Substitutions in a nanobody against a gene transfer agent family protein

The target is a gene transfer agent family protein from the Rhizobium/Agrobacterium group, or possibly one domain of it: MTPPKSLGEVTLPFGDGEYTFNLTWELACSWERDNGRSLFSTFNQMVQARAAMLIDIRSILHLGLVGGGMTPIEATSKVKTWVENRPIAESMPTVLTVVESFLFGTDKDVDTADG

The starting binder is a 126-residue nanobody: QVQLVESGGGLVQAGGSLRLSCAASGRTSSLHLMGWFRQAQGKEREFVATISLIVDFTYYTNSVKGRFTISRDDATNTVYLQMNSLKPEDTAIYYCAAARRLNVFYPEQQSVYNYWGQGTQVTVSS

Modelled complex:
Amino acid sequence: MTPPKSLGEVTLPFGDGEYTFNLTWELACSWERDNGRSLFSTFNQMVQARAAMLIDIRSILHLGLVGGGMTPIEATSKVKTWVENRPIAESMPTVLTVVESFLFGTDKDVDTADG
Amino acid sequence: QVQLVESGGGLVQAGGSLRLSCAASGRTSSLHLMGWFRQAQGKEREFVATISLIVDFTYYTNSVKGRFTISRDDATNTVYLQMNSLKPEDTAIYYCAAARRLNVFYPEQQSVYNYWGQGTQVTVSS
């Protein structure tokens, strides 16, 4: 009933804090154009293989941060520090959630204790 | 809110089969993953199997591969665990669990799952 928020917006632990990612329609289209691959197909491949290409992890998280409001220069710096210079296993759940949020939407988090 | 109700547990002889069911009700459209954990007396709860509700994905712990099959029925919001070739070490309380996010990299971690059922006892006699 309330107006929808941005479909792909999600706030996640990342690096040194929590950051907003928002892989917008325009950014997702740009990603597909630049990479020559379907984002949906890439997501399915990540799920099936339980793996992701390093360049996809980097590019998707970068675009998500930009869509979430970070400048491109800041996003590049954050991705270098917290993706490229860290064990990649730390970024794999994050990249999956960013794409999942774009493809399937998100529910708002509620202020409740875990049940 | 999501409620999970397990059924189908019971007593069976080694080598036998059982089928567990987990029916989900409430805000089930938010669920992306459903699975099964089990807890034997005196042991920690351990992962058994999980299935995605939104994509083609299943994952099993090594000790049940080839013997257990997880499946789903979208029309009834129910997930099934078909357990064949049961062994006494499969004796446990089996819990259904569900998650709002599809965490396929670490689907065996209990923290992935937001909702839990009450459990159903499976006893495999020798």

The site is largely helical. The binder's CDR2 lies against target V47, Q48, R50 and F104, CDR1 reaches target E100, and CDR3 spans target F43, R50 and the stretch from M92 to E100. Numbering is sequential along each chain, not by an antibody scheme. All structures and binding outcomes here are computed, and none is measured. Each candidate is built on, and compared with, the best design so far, called the incumbent. Substituted positions always belong to the binder.

Candidate 1 changes F to W at position 57 and Y to W at position 59. Both original rings pack against target R50, and F57 also meets target V47. According to the prediction, the pair makes the binder better at holding the target, and both substitutions are carried forward. W57 retains only V47, W59 stays on R50, and binder I54 gains target E100. The broader ring at 59 may cover the arginine better, although neither substitution is tested alone.

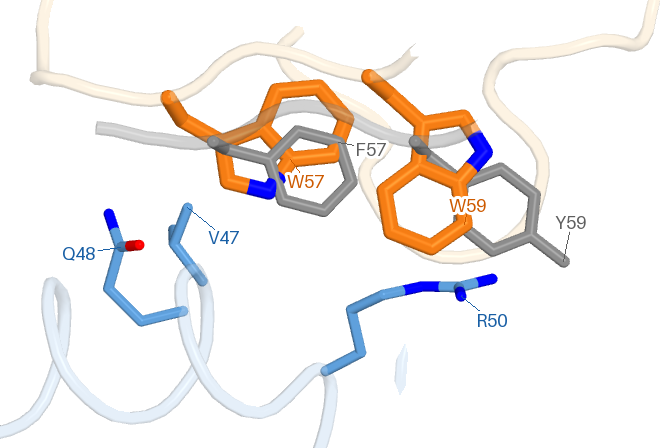
F to W at 57 and Y to W at 59 beside target V47, Q48 and R50, with old side chains gray, new ones orange and target residues blue. These views use one predicted model apiece and draw its polar contacts as dashes; the text goes by what most predictions agree on, which may be fewer bonds.

Candidate 2 changes W back to F at 57, L to S at 102 and P to L at 107. W57 touches target V47, L102 packs on target F43 and V47 with a backbone hydrogen bond to E100, and P107 has no steady contact. When these enter the incumbent, predicted binding improves, and all three are kept. F57 reaches target V47, Q48 and R50, while L107 makes no lasting contact. S102 gives up the packing but adds a side-chain hydrogen bond to target E100, suggesting that a small hydroxyl suits the space beside this carboxylate.

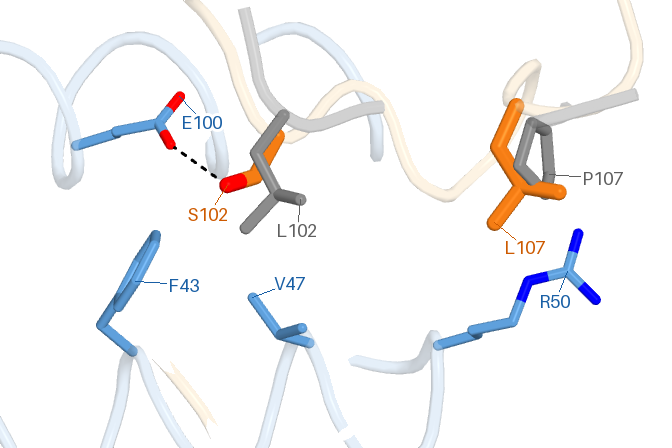
L to S at 102 and P to L at 107, with target F43, V47, R50 and E100.

Candidate 3 changes R to S at 101, S to G at 102 and Y to N at 106. These residues respectively pack on target T97, hydrogen-bond to E100 and pack on P93. This binder is predicted to underperform the incumbent. S101 loses T97, G102 keeps only the backbone bond, and N106 still meets P93. Losing the hydroxyl and the arginine's reach plausibly contributes.

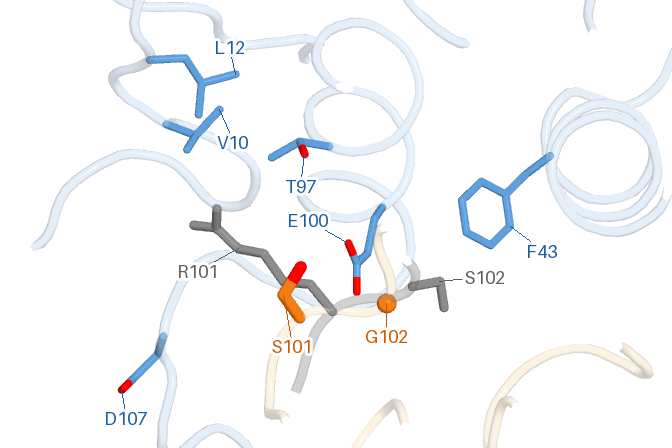
S to G at 102 and R to S at 101, with target F43, T97 and E100.

Candidate 4 changes W to Y at 59, which rests on target R50, and S to F at 102, which bonds to target E100. The predicted binding outlook is strongly negative. Y59 keeps R50, but F102 trades the side-chain bond for packing on target V47. Binder V55 loses target N44, V47 and Q48, so the bulky ring may displace CDR2.

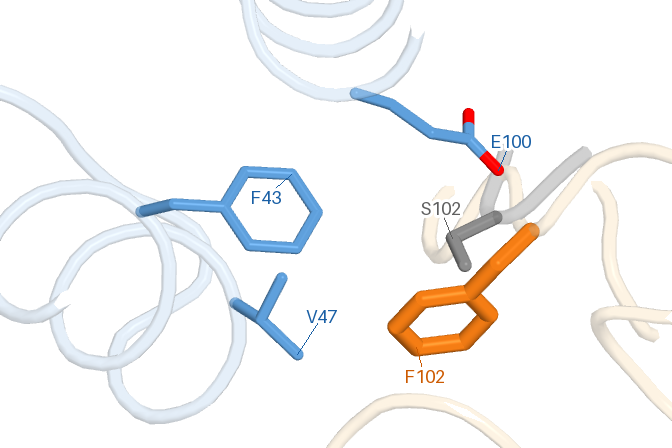
S to F at 102, with target F43, V47 and E100.

Candidate 5 changes R to N at 101, S to Y at 102 and F to M at 105. The first two contact target T97 and E100, and F105 packs on target R50, M92, P93 and L96. The combination greatly impairs predicted binding. No reliable bound arrangement emerges, so contacts cannot explain the result, though crowding at 102 is again possible.

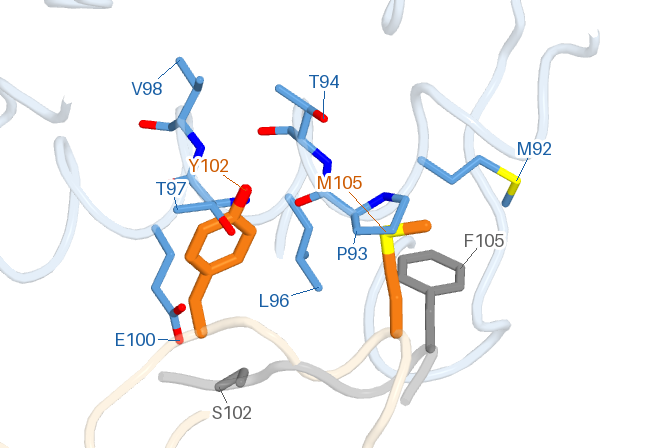
S to Y at 102 and F to M at 105, overlaid on the incumbent's pose near target M92, P93, L96 and E100.

Candidate 6 changes D to H at 56, whose backbone bonds to target Q48, and F to Q at 105, which covers target R50, M92, P93 and L96. Against the incumbent, predicted binding is about equivalent, and neither is retained. H56 preserves the bond, which needs no particular side chain. Q105 keeps M92 and hydrogen-bonds to R50, including its backbone, perhaps offsetting the lost aromatic packing.

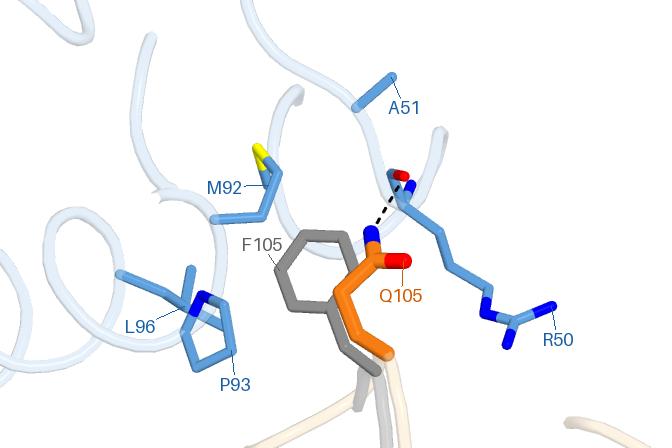
F to Q at 105, with target R50, M92, P93 and L96.

Candidate 7 changes H to R at 32 and S to L at 102. Both original residues hydrogen-bond to target E100, and H32 also packs on target F104. The model makes this binder much worse at holding the target. R32 forms a salt bridge with E100, but L102 loses both bonds to it and packs on target F43, which binder I54 and V55 leave. Leucine may be intruding on CDR2's space.

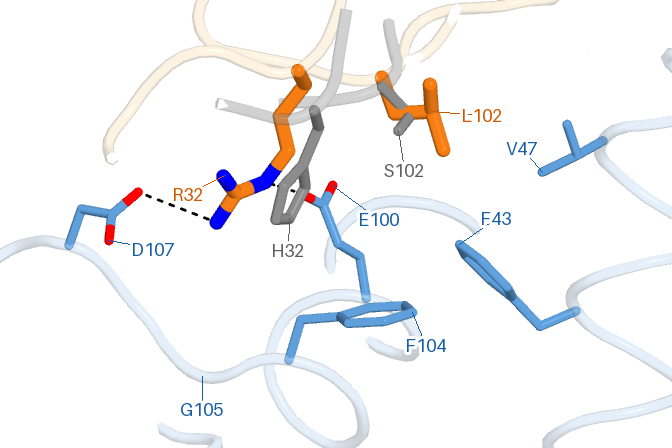
S to L at 102 and H to R at 32, with target F43, E100 and F104.

Candidate 8 changes V to P at 55 and Y to F at 106. V55 sits on target F43, N44, V47 and Q48, and Y106 on target P93. With these introduced, predicted binding declines sharply, and the binder cannot be placed with confidence. Proline restricts the backbone and might distort CDR2, but the lost tyrosine hydroxyl cannot be excluded as a cause.

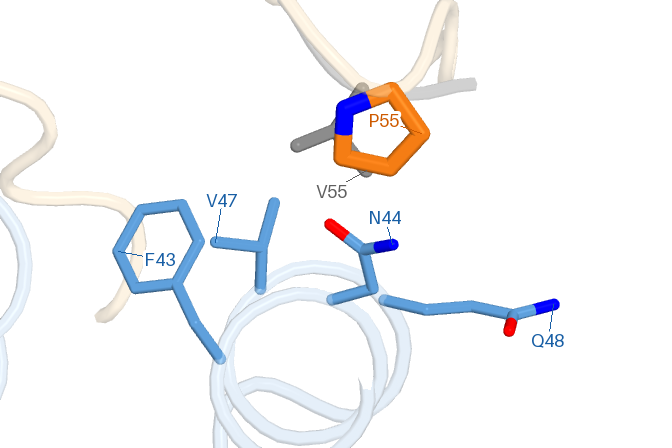
V to P at 55, with target F43, N44, V47 and Q48.

Candidate 9 changes I to V at 54, W to Y at 59 and S to L at 102. The original residues contact target F43 and F104, R50, and E100, respectively. This binder is expected to fall short of the incumbent. V54 keeps only F104, Y59 grazes R50, and L102 packs on F43 and E100 without the side-chain bond. Binder F57 also loses target Q48 and R50, suggesting a looser CDR2.

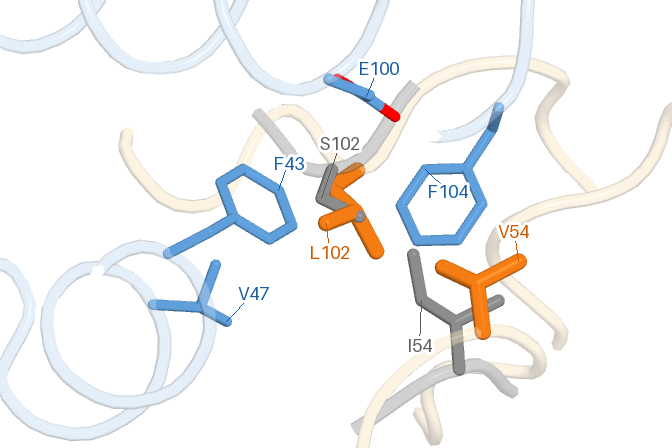
S to L at 102 and I to V at 54, with target F43, E100 and F104.

Candidate 10 changes R to N at 27, V to N at 55 and S to Y at 102. R27 has no steady contact, V55 lies along the target helix from F43 to Q48, and S102 bonds to target E100. The computed outlook for binding is very unfavorable. The complex is too uncertain to interpret, although a polar group at 55 and bulk at 102 are both plausible liabilities.

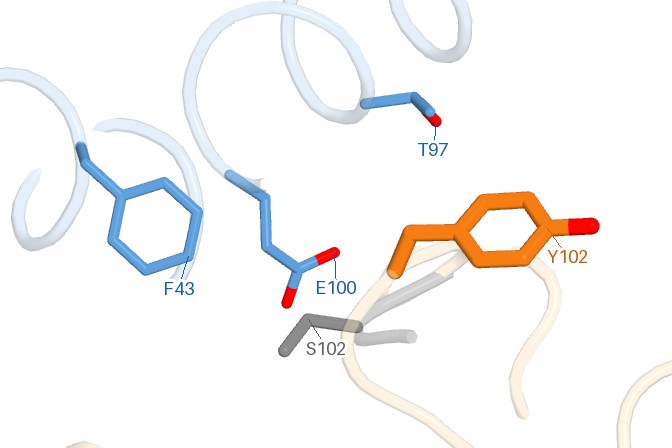
S to Y at 102, overlaid on the incumbent's pose near target F43, T97 and E100.

Candidate 11 changes I to T at 54, D to R at 56 and F to Y at 105. I54 packs on target F43 and F104, D56 bonds to target Q48, and F105 covers the patch around target M92. Together they severely weaken predicted binding. No dependable pose results, and the cause remains unresolved.

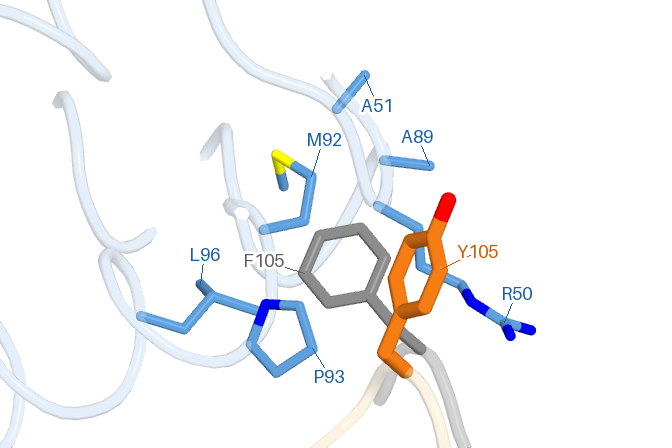
F to Y at 105, with target R50, M92, P93 and L96.

Candidate 12 changes I to T at 54, which meets target F43 and F104, and F to L at 57, which meets target V47, Q48 and R50. Relative to the incumbent, predicted binding is weaker. T54 loses F43, L57 loses R50, and binder D56 no longer bonds to Q48. Threonine probably suits the target's aromatic rings less well, and leucine offers the arginine no flat face.

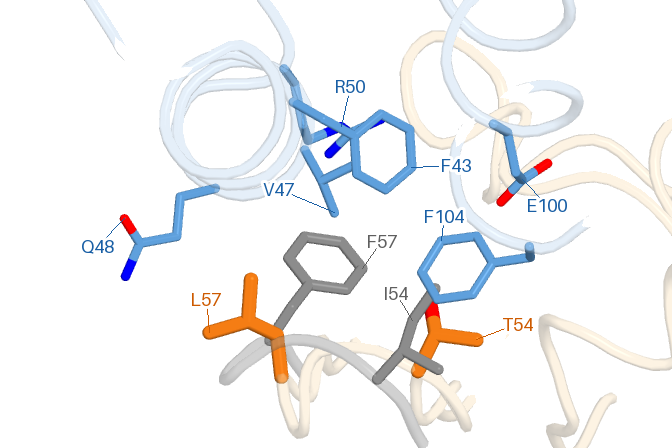
F to L at 57 and I to T at 54, with target F43, V47, Q48, R50 and F104.

Candidate 13 changes I to V at 54, against target F43 and F104, and R to T at 100, which forms a salt bridge with target D107. By the prediction, the binder holds the target about as well as before, and the incumbent stays. V54 retains both rings, and T100 hydrogen-bonds to D107. Each replacement seems to preserve the original role.

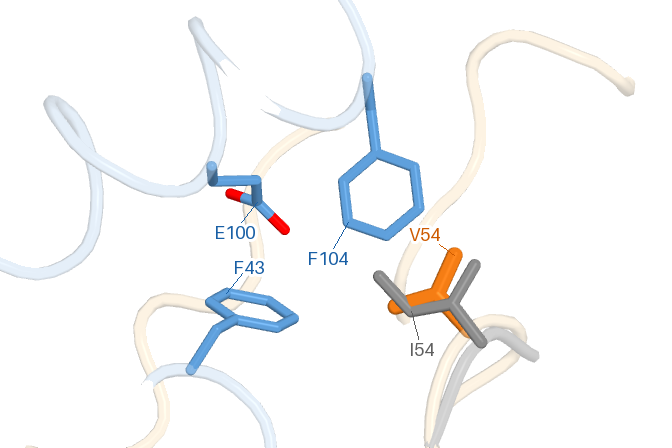
I to V at 54, with target F43, E100 and F104.

Candidate 14 changes V to Q at 104 and F to E at 105. Binder V104 packs on target V47 and R50 and bonds to R50 through its backbone, while F105 covers target R50, M92, P93 and L96. On their introduction, predicted binding drops steeply, with no trustworthy pose. Burying polar and charged groups against this largely nonpolar surface may be costly.

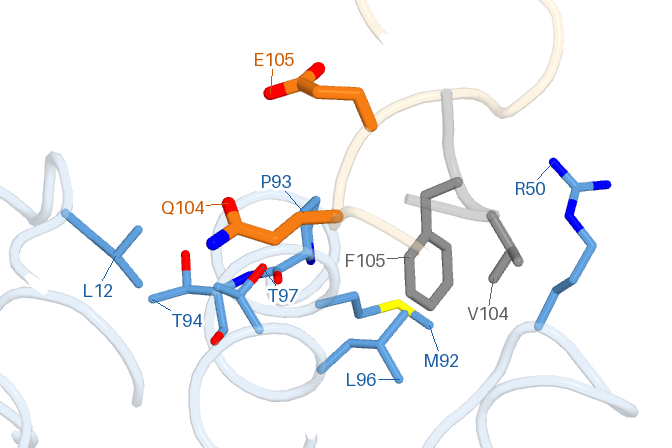
V to Q at 104 and F to E at 105, overlaid on the incumbent's pose near target R50, M92, P93 and L96.

Candidate 15 changes I to S at 54 and V to P at 55, which together cover target F43, N44, V47, Q48 and F104. This binder is predicted to trail the incumbent by far. Its placement is uncertain, but reduced nonpolar surface and a constrained backbone could both disrupt CDR2.

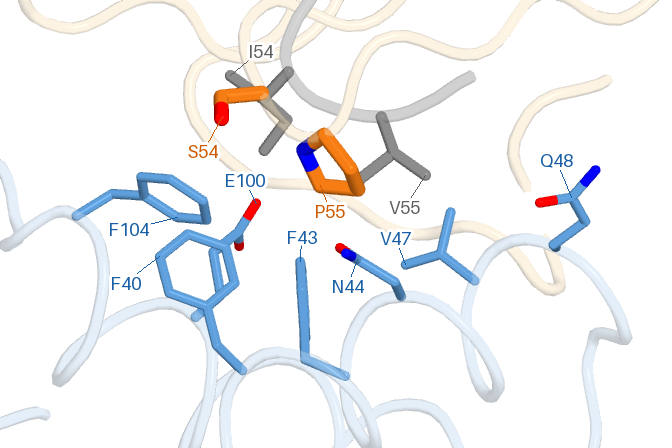
V to P at 55 and I to S at 54, with target F43, N44, V47, Q48 and F104.

Candidate 16 changes H to R at 32 and I to V at 54. H32 bonds to target E100, I54 packs on target F43, and both touch target F104. The predicted binding outlook is positive, and this becomes the incumbent. R32 forms a salt bridge with E100 and bonds to the backbone of target G105, V54 keeps F104, and binder Y106 gains a bond to the backbone of target A89. The charge pairing likely helps, and comparison with candidate 7 suggests that it pays off with serine retained at 102, though valine at 54 may also matter.

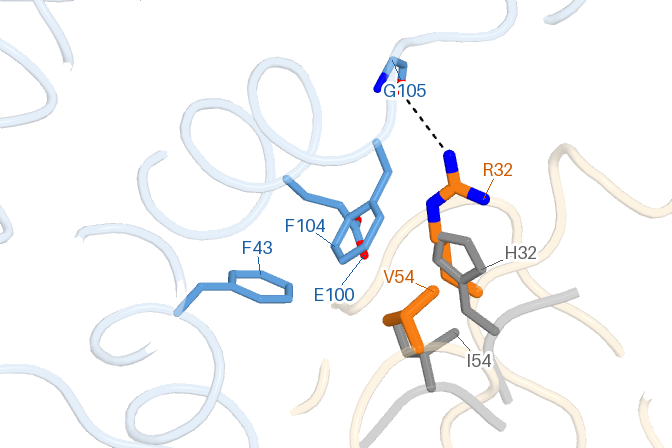
H to R at 32 and I to V at 54, with target F43, E100, F104 and G105.

Candidate 17 changes R to V at 101, which packs on target T97, and L to Q at 107, which skims target R50. The pair markedly impairs modelled binding. V101 scarcely reaches T97, Q107 remains peripheral, and binder Y106 loses its bond to target A89. As in candidates 3 and 5, shortening residue 101 may remove needed support.

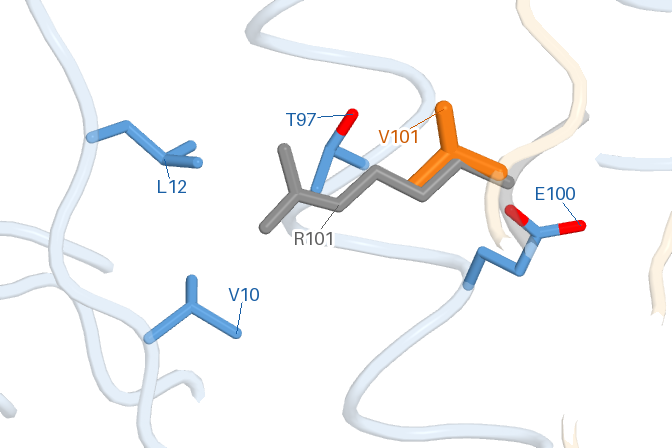
R to V at 101, with target V10, L12, T97 and E100.

Candidate 18 changes R to G at 100, now only brushing target E100 and V110, and S to L at 102, bonded to target E100. Compared with the incumbent, predicted binding is far weaker. G100 has no steady contact, L102 again exchanges the side-chain bond for packing on target F43 and E100, and binder V55 loses target N44 and Q48. Crowding at 102 fits this pattern, and glycine may also loosen CDR3.

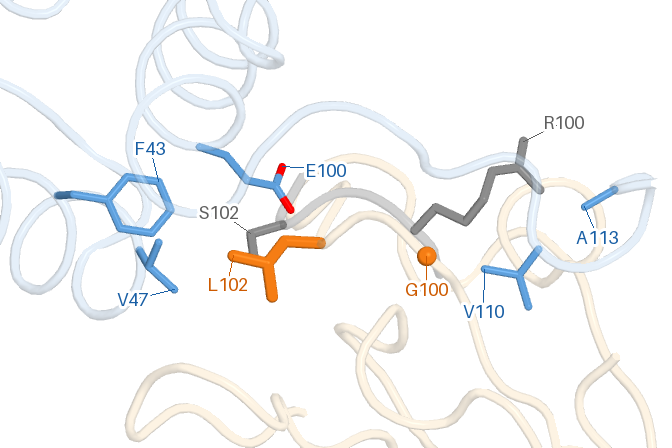
S to L at 102 and R to G at 100, with target F43, V47, E100 and V110.

The best design overall is candidate 16: QVQLVESGGGLVQAGGSLRLSCAASGRTSSLRLMGWFRQAQGKEREFVATISLVVDFTWYTNSVKGRFTISRDDATNTVYLQMNSLKPEDTAIYYCAAARRSNVFYLEQQSVYNYWGQGTQVTVSS

It differs from the start by R32, V54, W59, S102 and L107, and is predicted to bind far better, with a confidently modelled interface.

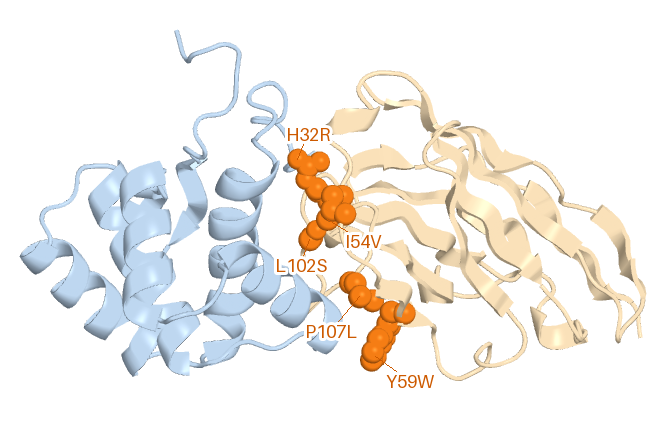
The final complex, with the target pale blue, the binder pale orange and side chains that differ from the start as orange spheres.

Because substitutions come in groups, preferences at single positions are inferences. The predictions favor a binder that meets target E100 with arginine at 32 and serine at 102. They favor isoleucine or valine at 54 against target F104, valine at 55 along the helix from target F43 to Q48, and aromatic rings, F57 and W59, at target R50. In CDR3 they favor keeping R101 on target T97, V104 on target V47 and R50, and Y106 on target P93, with phenylalanine or possibly glutamine at 105 against target M92. They disfavor bulk or glycine at 102, shorter residues at 101, proline or asparagine at 55, small polar residues at 54, and glutamine at 104 paired with glutamate at 105.